The binder covered a mostly helical surface on a DUF218 domain-containing protein from Bacteria candidate phyla. An acidic patch lay on one side, beside a stretch rich in alanine, proline and other nonpolar residues. The binder was an antibody Fv, and residues were numbered sequentially along each chain. All structures and binding outcomes here were computed predictions, and none came from an experiment.

Target sequence: MIAILCAHVKKDETGRWVSTGWEDSDFDHGMPGGKMRNIAVSHLAKKDPNEAVFVPGGRGHDIVGDTSDRPDLSDIVKSELVELGVPAGKIITEHRSNTTFEQLQVLSDYLQKNKKHDATIVTSDFHRERVRAMIDYFPQLESLRREAIKLLAAENILVESDRNRWEPLIAAFYANPKMTEIISREKKSIPQIQSGEYKI

Starting design: VH: EVQLQQSGPELVKPGASVKISCKASGYTFTNYDMNWMKQSPEKSLEWIGEINMGTGKTTDNQKFKAKATLTVDKSSSTAYMQLKSLTSEDSAVYYCARGILYYWGQGTSVTVSS VL: DIVLTQSPASLAVSLGQRATISCRASESLELEKFNLLQWYQQKPGQPPKVLIYAAKFLKSGVPARFSGSGSGTDFSLNIHPVEEDDIAMYFCQQSYKFPLTFGGGTKLEIK

Co-folded model of the target and the binder:
């Protein structure tokens, strides 16, 4: 099974809700880089056409602007994956999770209920350390500690697919001075998770 | 096709104010911050600040906080920088640049002379 | 503020030879596996043009004779072979933290 950890979303210039990307404005909408995760997952799904794609996400956390018309995060990401060529019948959505922890928890619950023992979890490279910490330290996520559960960076998948296109873009994304604050916030969360003081 | 078109040269007297424009085209202007730089003949480039083109929020270099005010008009896709209380030390070429400074405007020469 | 010190201030190189421009940062520019330093070329009467971002990644369309290297606090721009079109000022710039800062510049001339 392929699972995506969904980032934040924004309303684009046409009024459509879309995943965050790598532009400056995407840093204003919580976690940037959702589009990289979607594209990376589409590459994995094409390599393994029999694998289902698990897409969690409900209303999510705070979003800049008017959110009264926002679909669930999983519906936005599903639409984007279909546009990238992932068959709709391969995509499994979940509509209640609002945080990274809850996305991991619903994935864990889905794997247990369906007697699945392996999954490839895709997220942004900057997000992996916090996700790993949650999996390692939260008792509710113990089932995700299995060796058959992989945690991959979208950036690495993209570079492997087309280095000339993606490596410069990823370098520019991480060179953005707003990224320093995001990574600082991610790093500060690790001790909180390890001590049990982290708010999910 | 990204273009940043700046307003023309300014010749002004000491103590005056000037407002330089930077009109964006060829992209969705609210997706990128606009940066402003000063380049005087005897100094390297200096970053003045940036403005979020969608929200109008600024991040300012403290050195220029009393000198420069950054604003945006979203309806015209135009960023502005106002320089006040001009002195001869403000004589420079001023640039706008998009995002991580990939695309630059052509520059606006400001000359302060008595 | 992060201070960037370029050397030399002026460099004269024969056509076909190698030019090396150094940039030293007052603190590390390393963020994860990237070094948040850019290199710019500026010809007279023109705005700066980015050549290299994140220390070593060429912008699309920049000739391969330009290369960047370094990490942490010490960085270099290399031009080999030097061509007549390379007569310009060169600046380093950091994006590690605000305020963004530039090096003092290096003037490249042909002998």
């Amino acid at each position: 099974m392929i699972a995506i950890l969904c980032a934040h979303v924004k309303k684009d210039e046409t009024g459509r809700w879309v995943s965050t990307g790598w532009e400056d404005s995407d840093f204003d909408h919580g976690m940037p880089g959702g589009k990289m995760r979607n594209i990376a997952v589409s590459h994995l799904a094409k390599k393994d056409p029999n694998e289902a794609v698990f897409v969690p996400g409900g209303r999510g956390h705070d979003i800049v602007g008017d959110t009264s018309d926002r679909p669930d995060l999983s519906d936005i990401v599903k639409s984007e994956l279909v546009e990238l060529g992932v068959p709709a019948g391969k995509i499994i959505t979940e509509h209640r999770s609002n945080t990274t922890f809850e996305q991991l928890q619903v994935l864990s619950d889905y794997l247990q209920k369906n007697k699945k023992h392996d999954a490839t979890i895709v997220t942004s490279d900057f997000h992996r350390e916090r996700v790993r910490a949650m999996i390692d330290y939260f008792p509710q996520l113990e089932s995700l500690r299995r060796e058959a559960i992989k945690l991959l960076a979208a950036e690495n998948i993209l570079v492997e697919s087309d280095r000339n296109r993606w490596e410069p873009l990823i370098a520019a994304f991480y060179a953005n001075p707003k990224m320093t604050e995001i990574i600082s916030r991610e790093k500060k969360s690790i001790p909180q998770i390890q001590s049990g003081e982290y708010k999910i | 096709e990204v273009q940043l078109q700046q307003s023309g040269p300014e010749l002004v007297k000491p103590g005056a104010s000037v407002k330089i424009s930077c009109k964006a085209s060829g992209y969705t202007f609210t997706n990128y911050d606009m940066n402003w730089m000063k380049q005087s003949p005897e100094k390297s480039l200096e970053w003045i600040g940036e403005i979020n083109m969608g929200t109008g929020k600024t991040t300012d270099n403290q050195k220029f906080k009393a000198k420069a005010t950054l604003t945006v008009d979203k309806s015209s896709s135009t960023a502005y920088m106002q320089l006040k209380s001009l002195t001869s030390e403000d004589s420079a070429v001023y640039y706008c640049a998009r995002g991580i400074l990939y695309y630059w405007g052509q520059g606006t020469s400001v000359t302060v002379s008595s | 503020d992060i201070v960037l010190t370029q050397s030399p201030a002026s460099l004269a190189v024969s056509l076909g030879q190698r030019a090396t421009i150094s940039c030293r940062a007052s603190e590390s520019l390393e963020l994860e596996k990237f070094n948040l330093l850019q290199w710019y070329q500026q010809k007279p009467g023109q705005p700066p043009k980015v050549l290299i971002y994140a220390a070593k990644f060429l912008k699309s369309g920049v000739p391969a004779r330009f290369s960047g290297s370094g990490s942490g606090t010490d960085f270099s721009l290399n031009i080999h072979p030097v061509e007549e079109d390379d007569i310009a000022m060169y600046f380093c710039q950091q994006s590690y933290k605000f305020p963004l800062t530039f090096g003092g510049g290096t003037k490249l001339e042909i002998k």

At the start, heavy CDR-H1 met target E23, D24 and S25, while the light chain lay along the target from E167 to K187. Each mutant was made from and compared with the working design, the best found so far.

The heavy Y32N+D33E mutant looked, in the prediction, like a far worse binder than the starting design. In CDR-H1, heavy Y32 had hydrogen-bonded to target E23 and rested on D24, while heavy D33 had formed a salt bridge with target K178. The mutant could not be placed reliably, and the effects of its substitutions could not be separated.

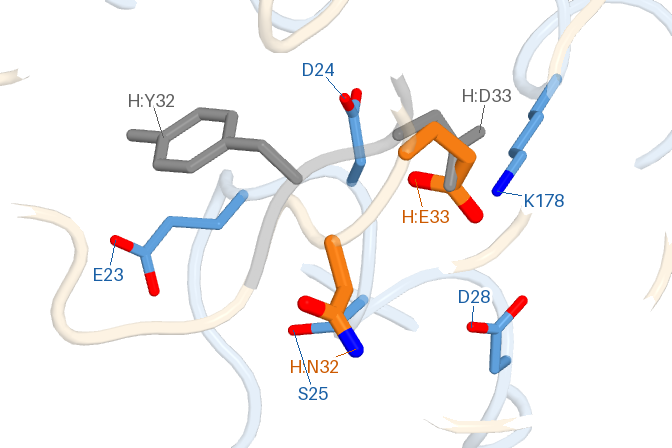
Heavy Y32N+D33E laid onto the earlier pose near target E23, D24 and K178, with old side chains gray, new ones orange and target residues blue. These views use one predicted model apiece and draw its polar contacts as dashes; the text counts only contacts that most of the models share.

Relative to the working design, light L31F made the predicted interaction much weaker. Light L31, in CDR-L1, had nestled against target M179, T180 and I183. No dependable pose emerged, but a rigid ring may have been too bulky for this nonpolar site.

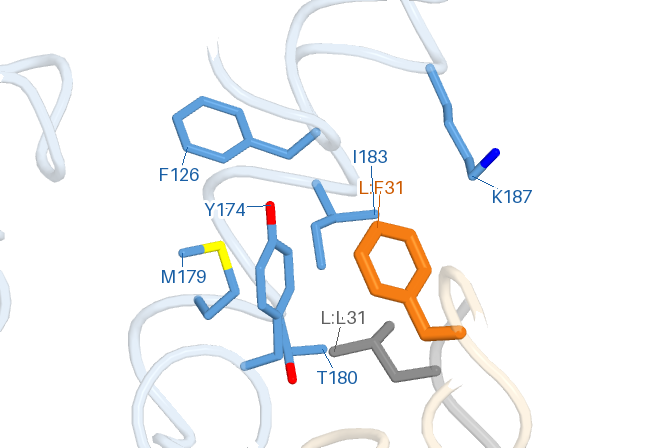
Light L31F beside target M179, T180 and I183.

Light F98V, when placed in the working design, seemed highly unfavorable to modelled binding. The CDR-L3 phenylalanine had lain against target P177. Aromatic rings pair well with proline, and valine probably lacked the reach and flat face, although the mutant's pose was too uncertain to show this.

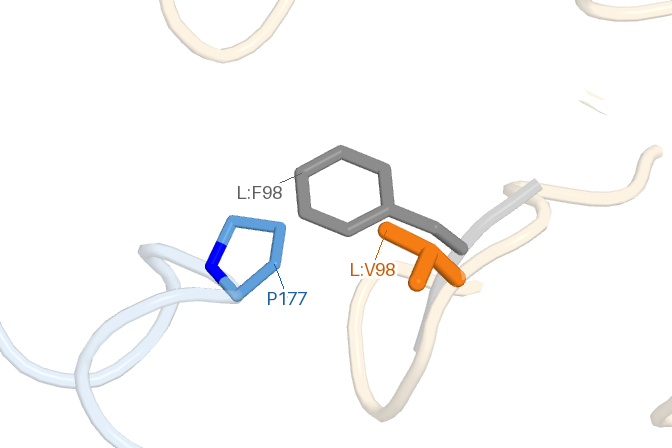
Light F98V beside target P177.

Per the model, binding after heavy G99A moved sharply downward from the working design. This CDR-H3 glycine had only grazed target D24, which hardly explained the loss, and the mutant had no trustworthy pose. The loop may have needed the space or backbone angles that glycine allows.

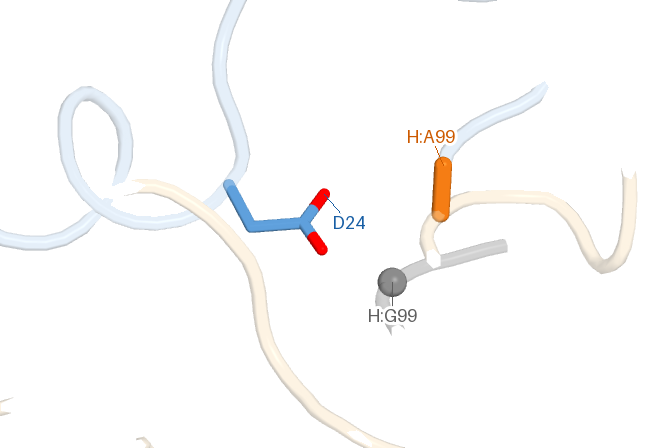
Heavy G99A near target D24.

The heavy D33T + light L31I mutant was predicted to be a much poorer binder than the working design. Threonine removed the charge that had paired with target K178, and isoleucine moved the branch point of the side chain facing target M179, T180 and I183. Either could have mattered, and the binding geometry remained unresolved.

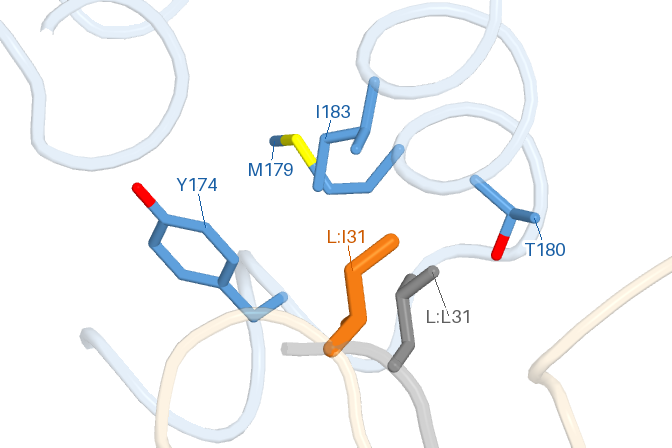
Light L31I among target Y174, M179, T180 and I183.

Compared with the working design, heavy N31I + light L100I greatly weakened the computed interaction. Heavy N31, in CDR-H1, had hydrogen-bonded to target E23 and S25, which an isoleucine side chain cannot do. Light L100, in CDR-L3, had touched target P177. With both changed and no reliable pose, neither could be singled out.

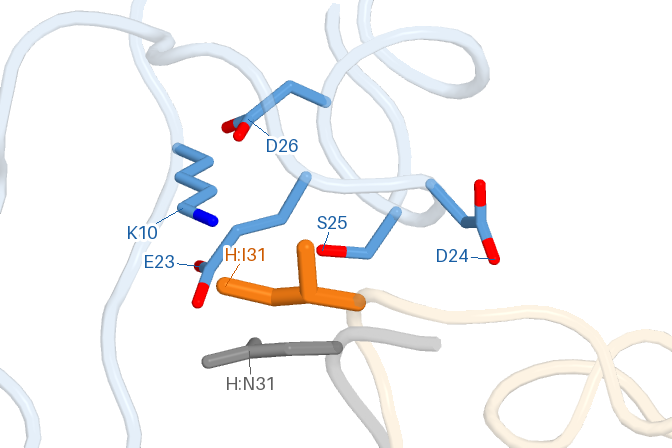
Heavy N31I laid onto the earlier pose near target E23, D24 and S25.

In the working design, light E32M appeared favorable to predicted binding. The CDR-L1 glutamate had touched target I183 and formed a salt bridge with K187. Methionine gave up the bridge, kept target I183 and reached D125, F126 and Y174. Fitting a flexible nonpolar chain against these aromatics apparently outweighed the lost charge pair. Light E32M was carried forward.

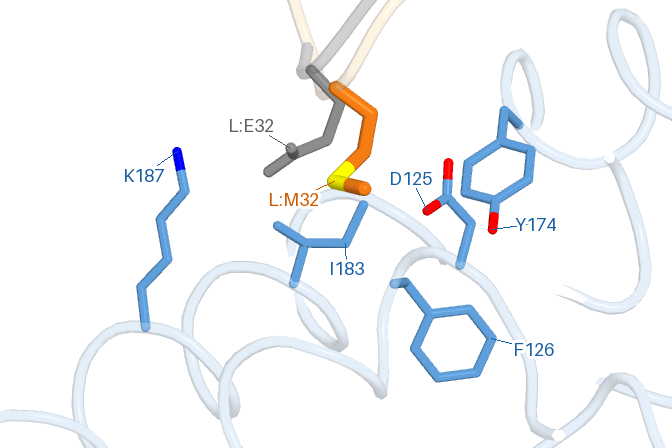
Light E32M with target D125, F126, Y174, I183 and K187.

Modelled binding after heavy N31Y+Y32K fell below that of the new working design. Both original residues had hydrogen-bonded to target E23, and the backbone of heavy N31 had paired with that of target D24 and S25. Heavy Y31 now only brushed target D24, and heavy K32 leaned on target S25 without forming a salt bridge. Contacts from heavy D33 to target D24 and from light L31 to target M179 also loosened, suggesting a wider shift.

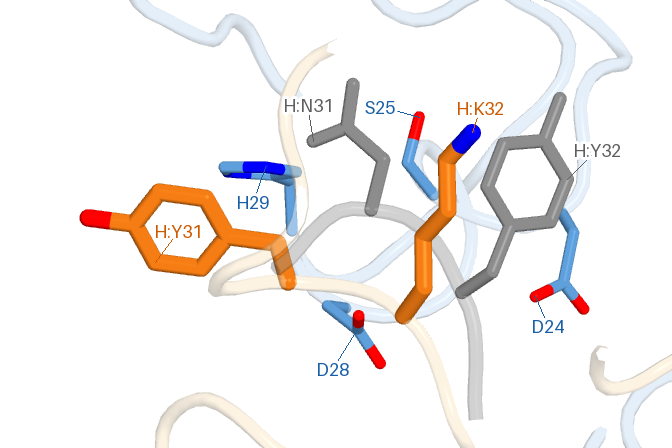
Heavy N31Y+Y32K near target D24, S25 and D28, with the old binder laid onto the new pose.

The heavy N31D mutant looked like neither a better nor a worse predicted binder than the working design. Aspartate kept the backbone hydrogen bonds to target D24 and S25, but sat near the like charge of target E13, and heavy positions 31 and 32 stopped hydrogen-bonding to target E23. The backbone pairing therefore seemed the more important feature. The substitution was not kept.

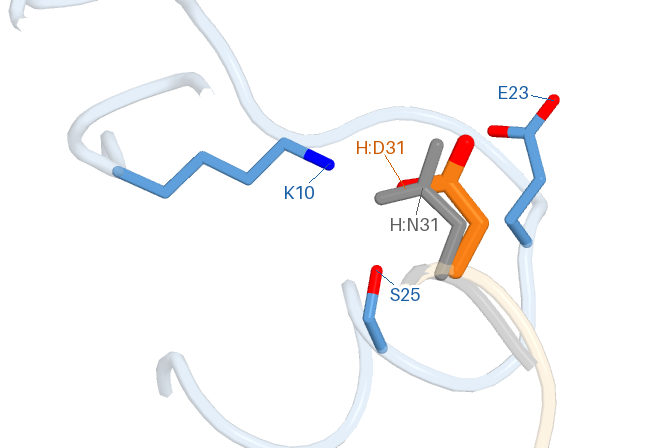
Heavy N31D near target K10, E23 and S25.

Against the working design, light L31E+K33G made the modelled interaction far weaker. Glutamate put a charge where leucine had met target M179, T180 and I183, and glycine removed the CDR-L1 lysine that had paired with target D125. Both were plausible costs, but no clear pose was available to distinguish them.

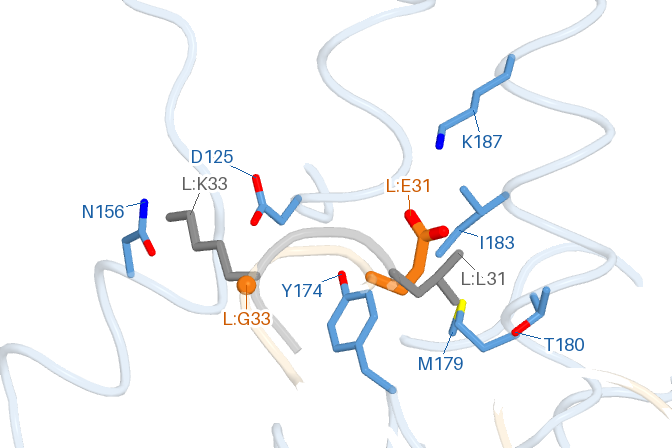
Light L31E+K33G with target D125, M179, T180 and I183.

Heavy Y32H seemed inconsequential for predicted binding when placed in the working design. Histidine kept the hydrogen bond to target E23 but no longer rested on D24. Nearby, heavy N31 lost its hydrogen bond to target E23, while heavy N31 and G99 gained backbone bonds to target S25 and D24, respectively. These changes may have cancelled out, and tyrosine stayed.

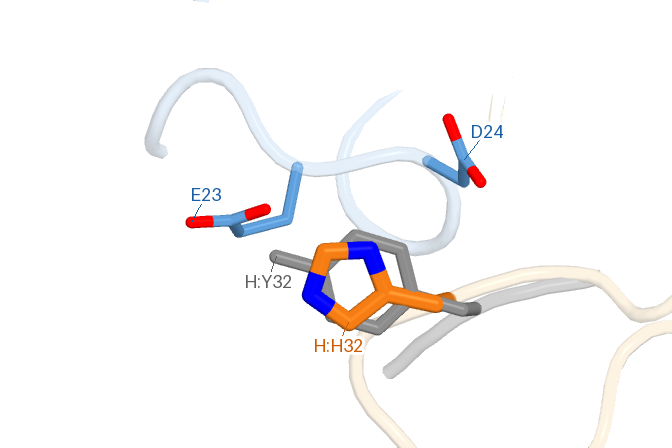
Heavy Y32H beside target E23 and D24.

According to the model, heavy D33K + light F57Y moved binding downward from the working design. Heavy D33 had paired with target K178 while sitting near the acidic D24 and D28. Lysine instead paired with target D28 and faced the like charge of K178, and heavy N31, Y32 and I100 lost contacts. In CDR-L2, light Y57 touched target E167 and A171 as phenylalanine had. The charge reversal was the likelier cause, though it was not tested alone.

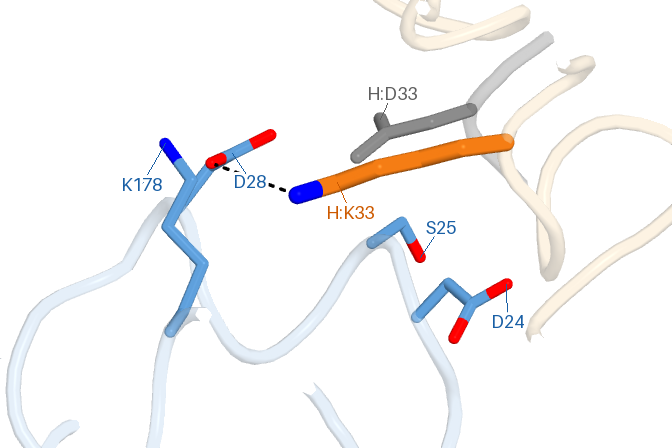
Heavy D33K with target D24, D28 and K178.

The light F34P+Y53S mutant looked like a far worse binder than the working design in the calculation. Light F34, in CDR-L1, had covered target I170, A171 and Y174. Light Y53, a framework residue, had lain across target P168, A171 and A172 and hydrogen-bonded to the P168 backbone. The mutant found no convincing placement, perhaps because losing both rings left this helix poorly covered or because proline bent the loop.

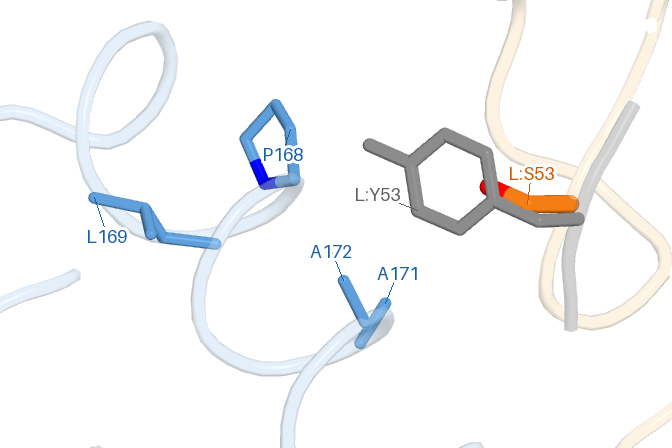
Light Y53S laid onto the earlier pose near target P168, A171 and A172.

Relative to the working design, light L36P+F98Y made the predicted interaction stronger. Light P36, in CDR-L1, still touched target A175, and light Y98 kept a ring against target P177. Light Y53 lost its hydrogen bond to target P168 and its contact with A172, so the contacts did not explain the gain. Both substitutions were carried forward, with neither credited alone.

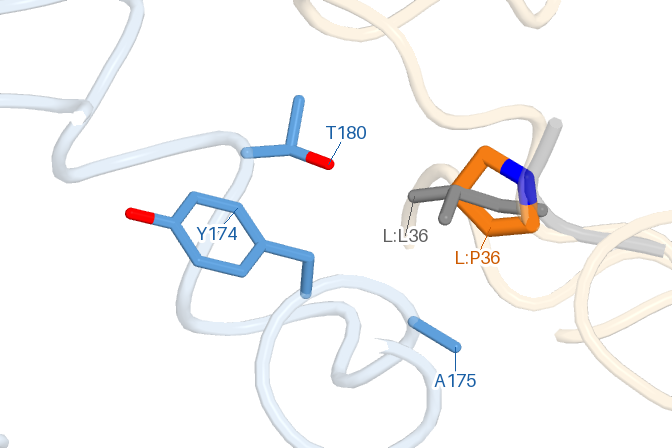
Light L36P near target Y174, A175 and T180.

Added to the working design, heavy Y102D + light F34H appeared favorable to computed binding. Heavy Y102, in CDR-H3, had touched target A172, whereas aspartate made no lasting contact. Light H34 kept target Y174 but released I170 and A171. Meanwhile light Y53, A54 and F57 gained contacts with target A172, A171 and P168, respectively, as heavy Y32 left target E23 and light M32 left target Y174. The smaller side chains may together have let the light chain settle against the helix. Both were kept.

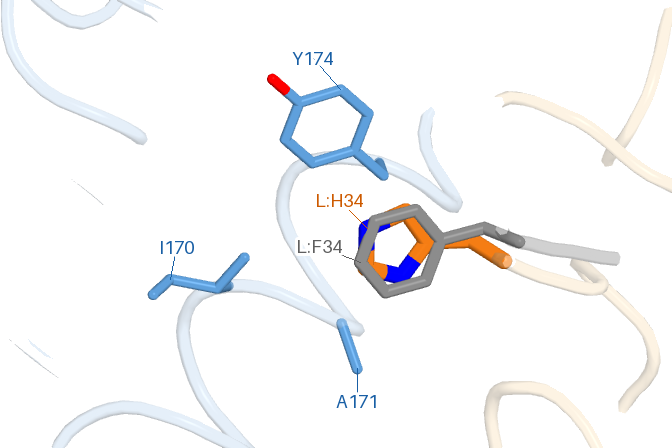
Light F34H beside target I170, A171 and Y174.

The best design overall thus carried heavy Y102D and light E32M+F34H+L36P+F98Y. It was predicted to bind far better than the start, with a confidently modelled interface.

Final design: VH: EVQLQQSGPELVKPGASVKISCKASGYTFTNYDMNWMKQSPEKSLEWIGEINMGTGKTTDNQKFKAKATLTVDKSSSTAYMQLKSLTSEDSAVYYCARGILDYWGQGTSVTVSS VL: DIVLTQSPASLAVSLGQRATISCRASESLELMKHNPLQWYQQKPGQPPKVLIYAAKFLKSGVPARFSGSGSGTDFSLNIHPVEEDDIAMYFCQQSYKYPLTFGGGTKLEIK

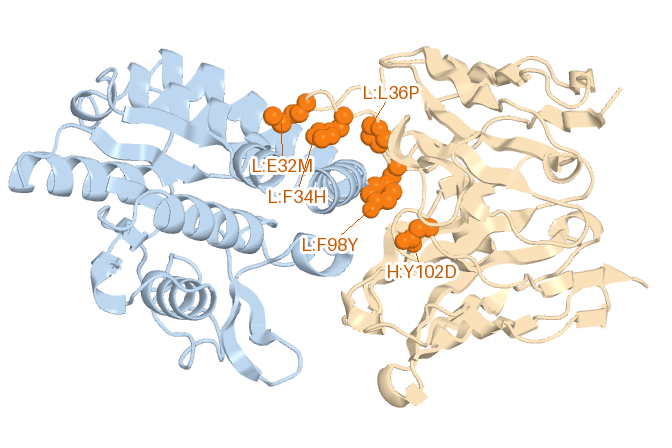
The whole final complex, with the target pale blue, the binder pale orange and side chains that differ from the start as orange spheres.

On the target's helical face, the predictions favored closely fitted, largely nonpolar side chains: leucine at light 31 against target M179 and I183, methionine at light 32 against target F126 and I183, and an aromatic ring at light 98 over target P177. Light Y53 and F57 covered the target helix from E167 to A172. Light P36 with Y98, and light H34 with heavy D102, were supported only as pairs. At the acidic patch, the predictions favored a small polar residue at heavy 31 that preserved backbone pairing with target D24 and S25, tyrosine or histidine at heavy 32, and aspartate at heavy 33 facing target K178.

They argued most directly against phenylalanine at light 31, valine at light 98 and even a methyl group on heavy G99. Less certainly, since the evidence came from paired substitutions, they also disfavored large or nonpolar side chains at heavy 31, replacing heavy D33, putting a charge at light 31, and removing the rings at light 34 and 53 together.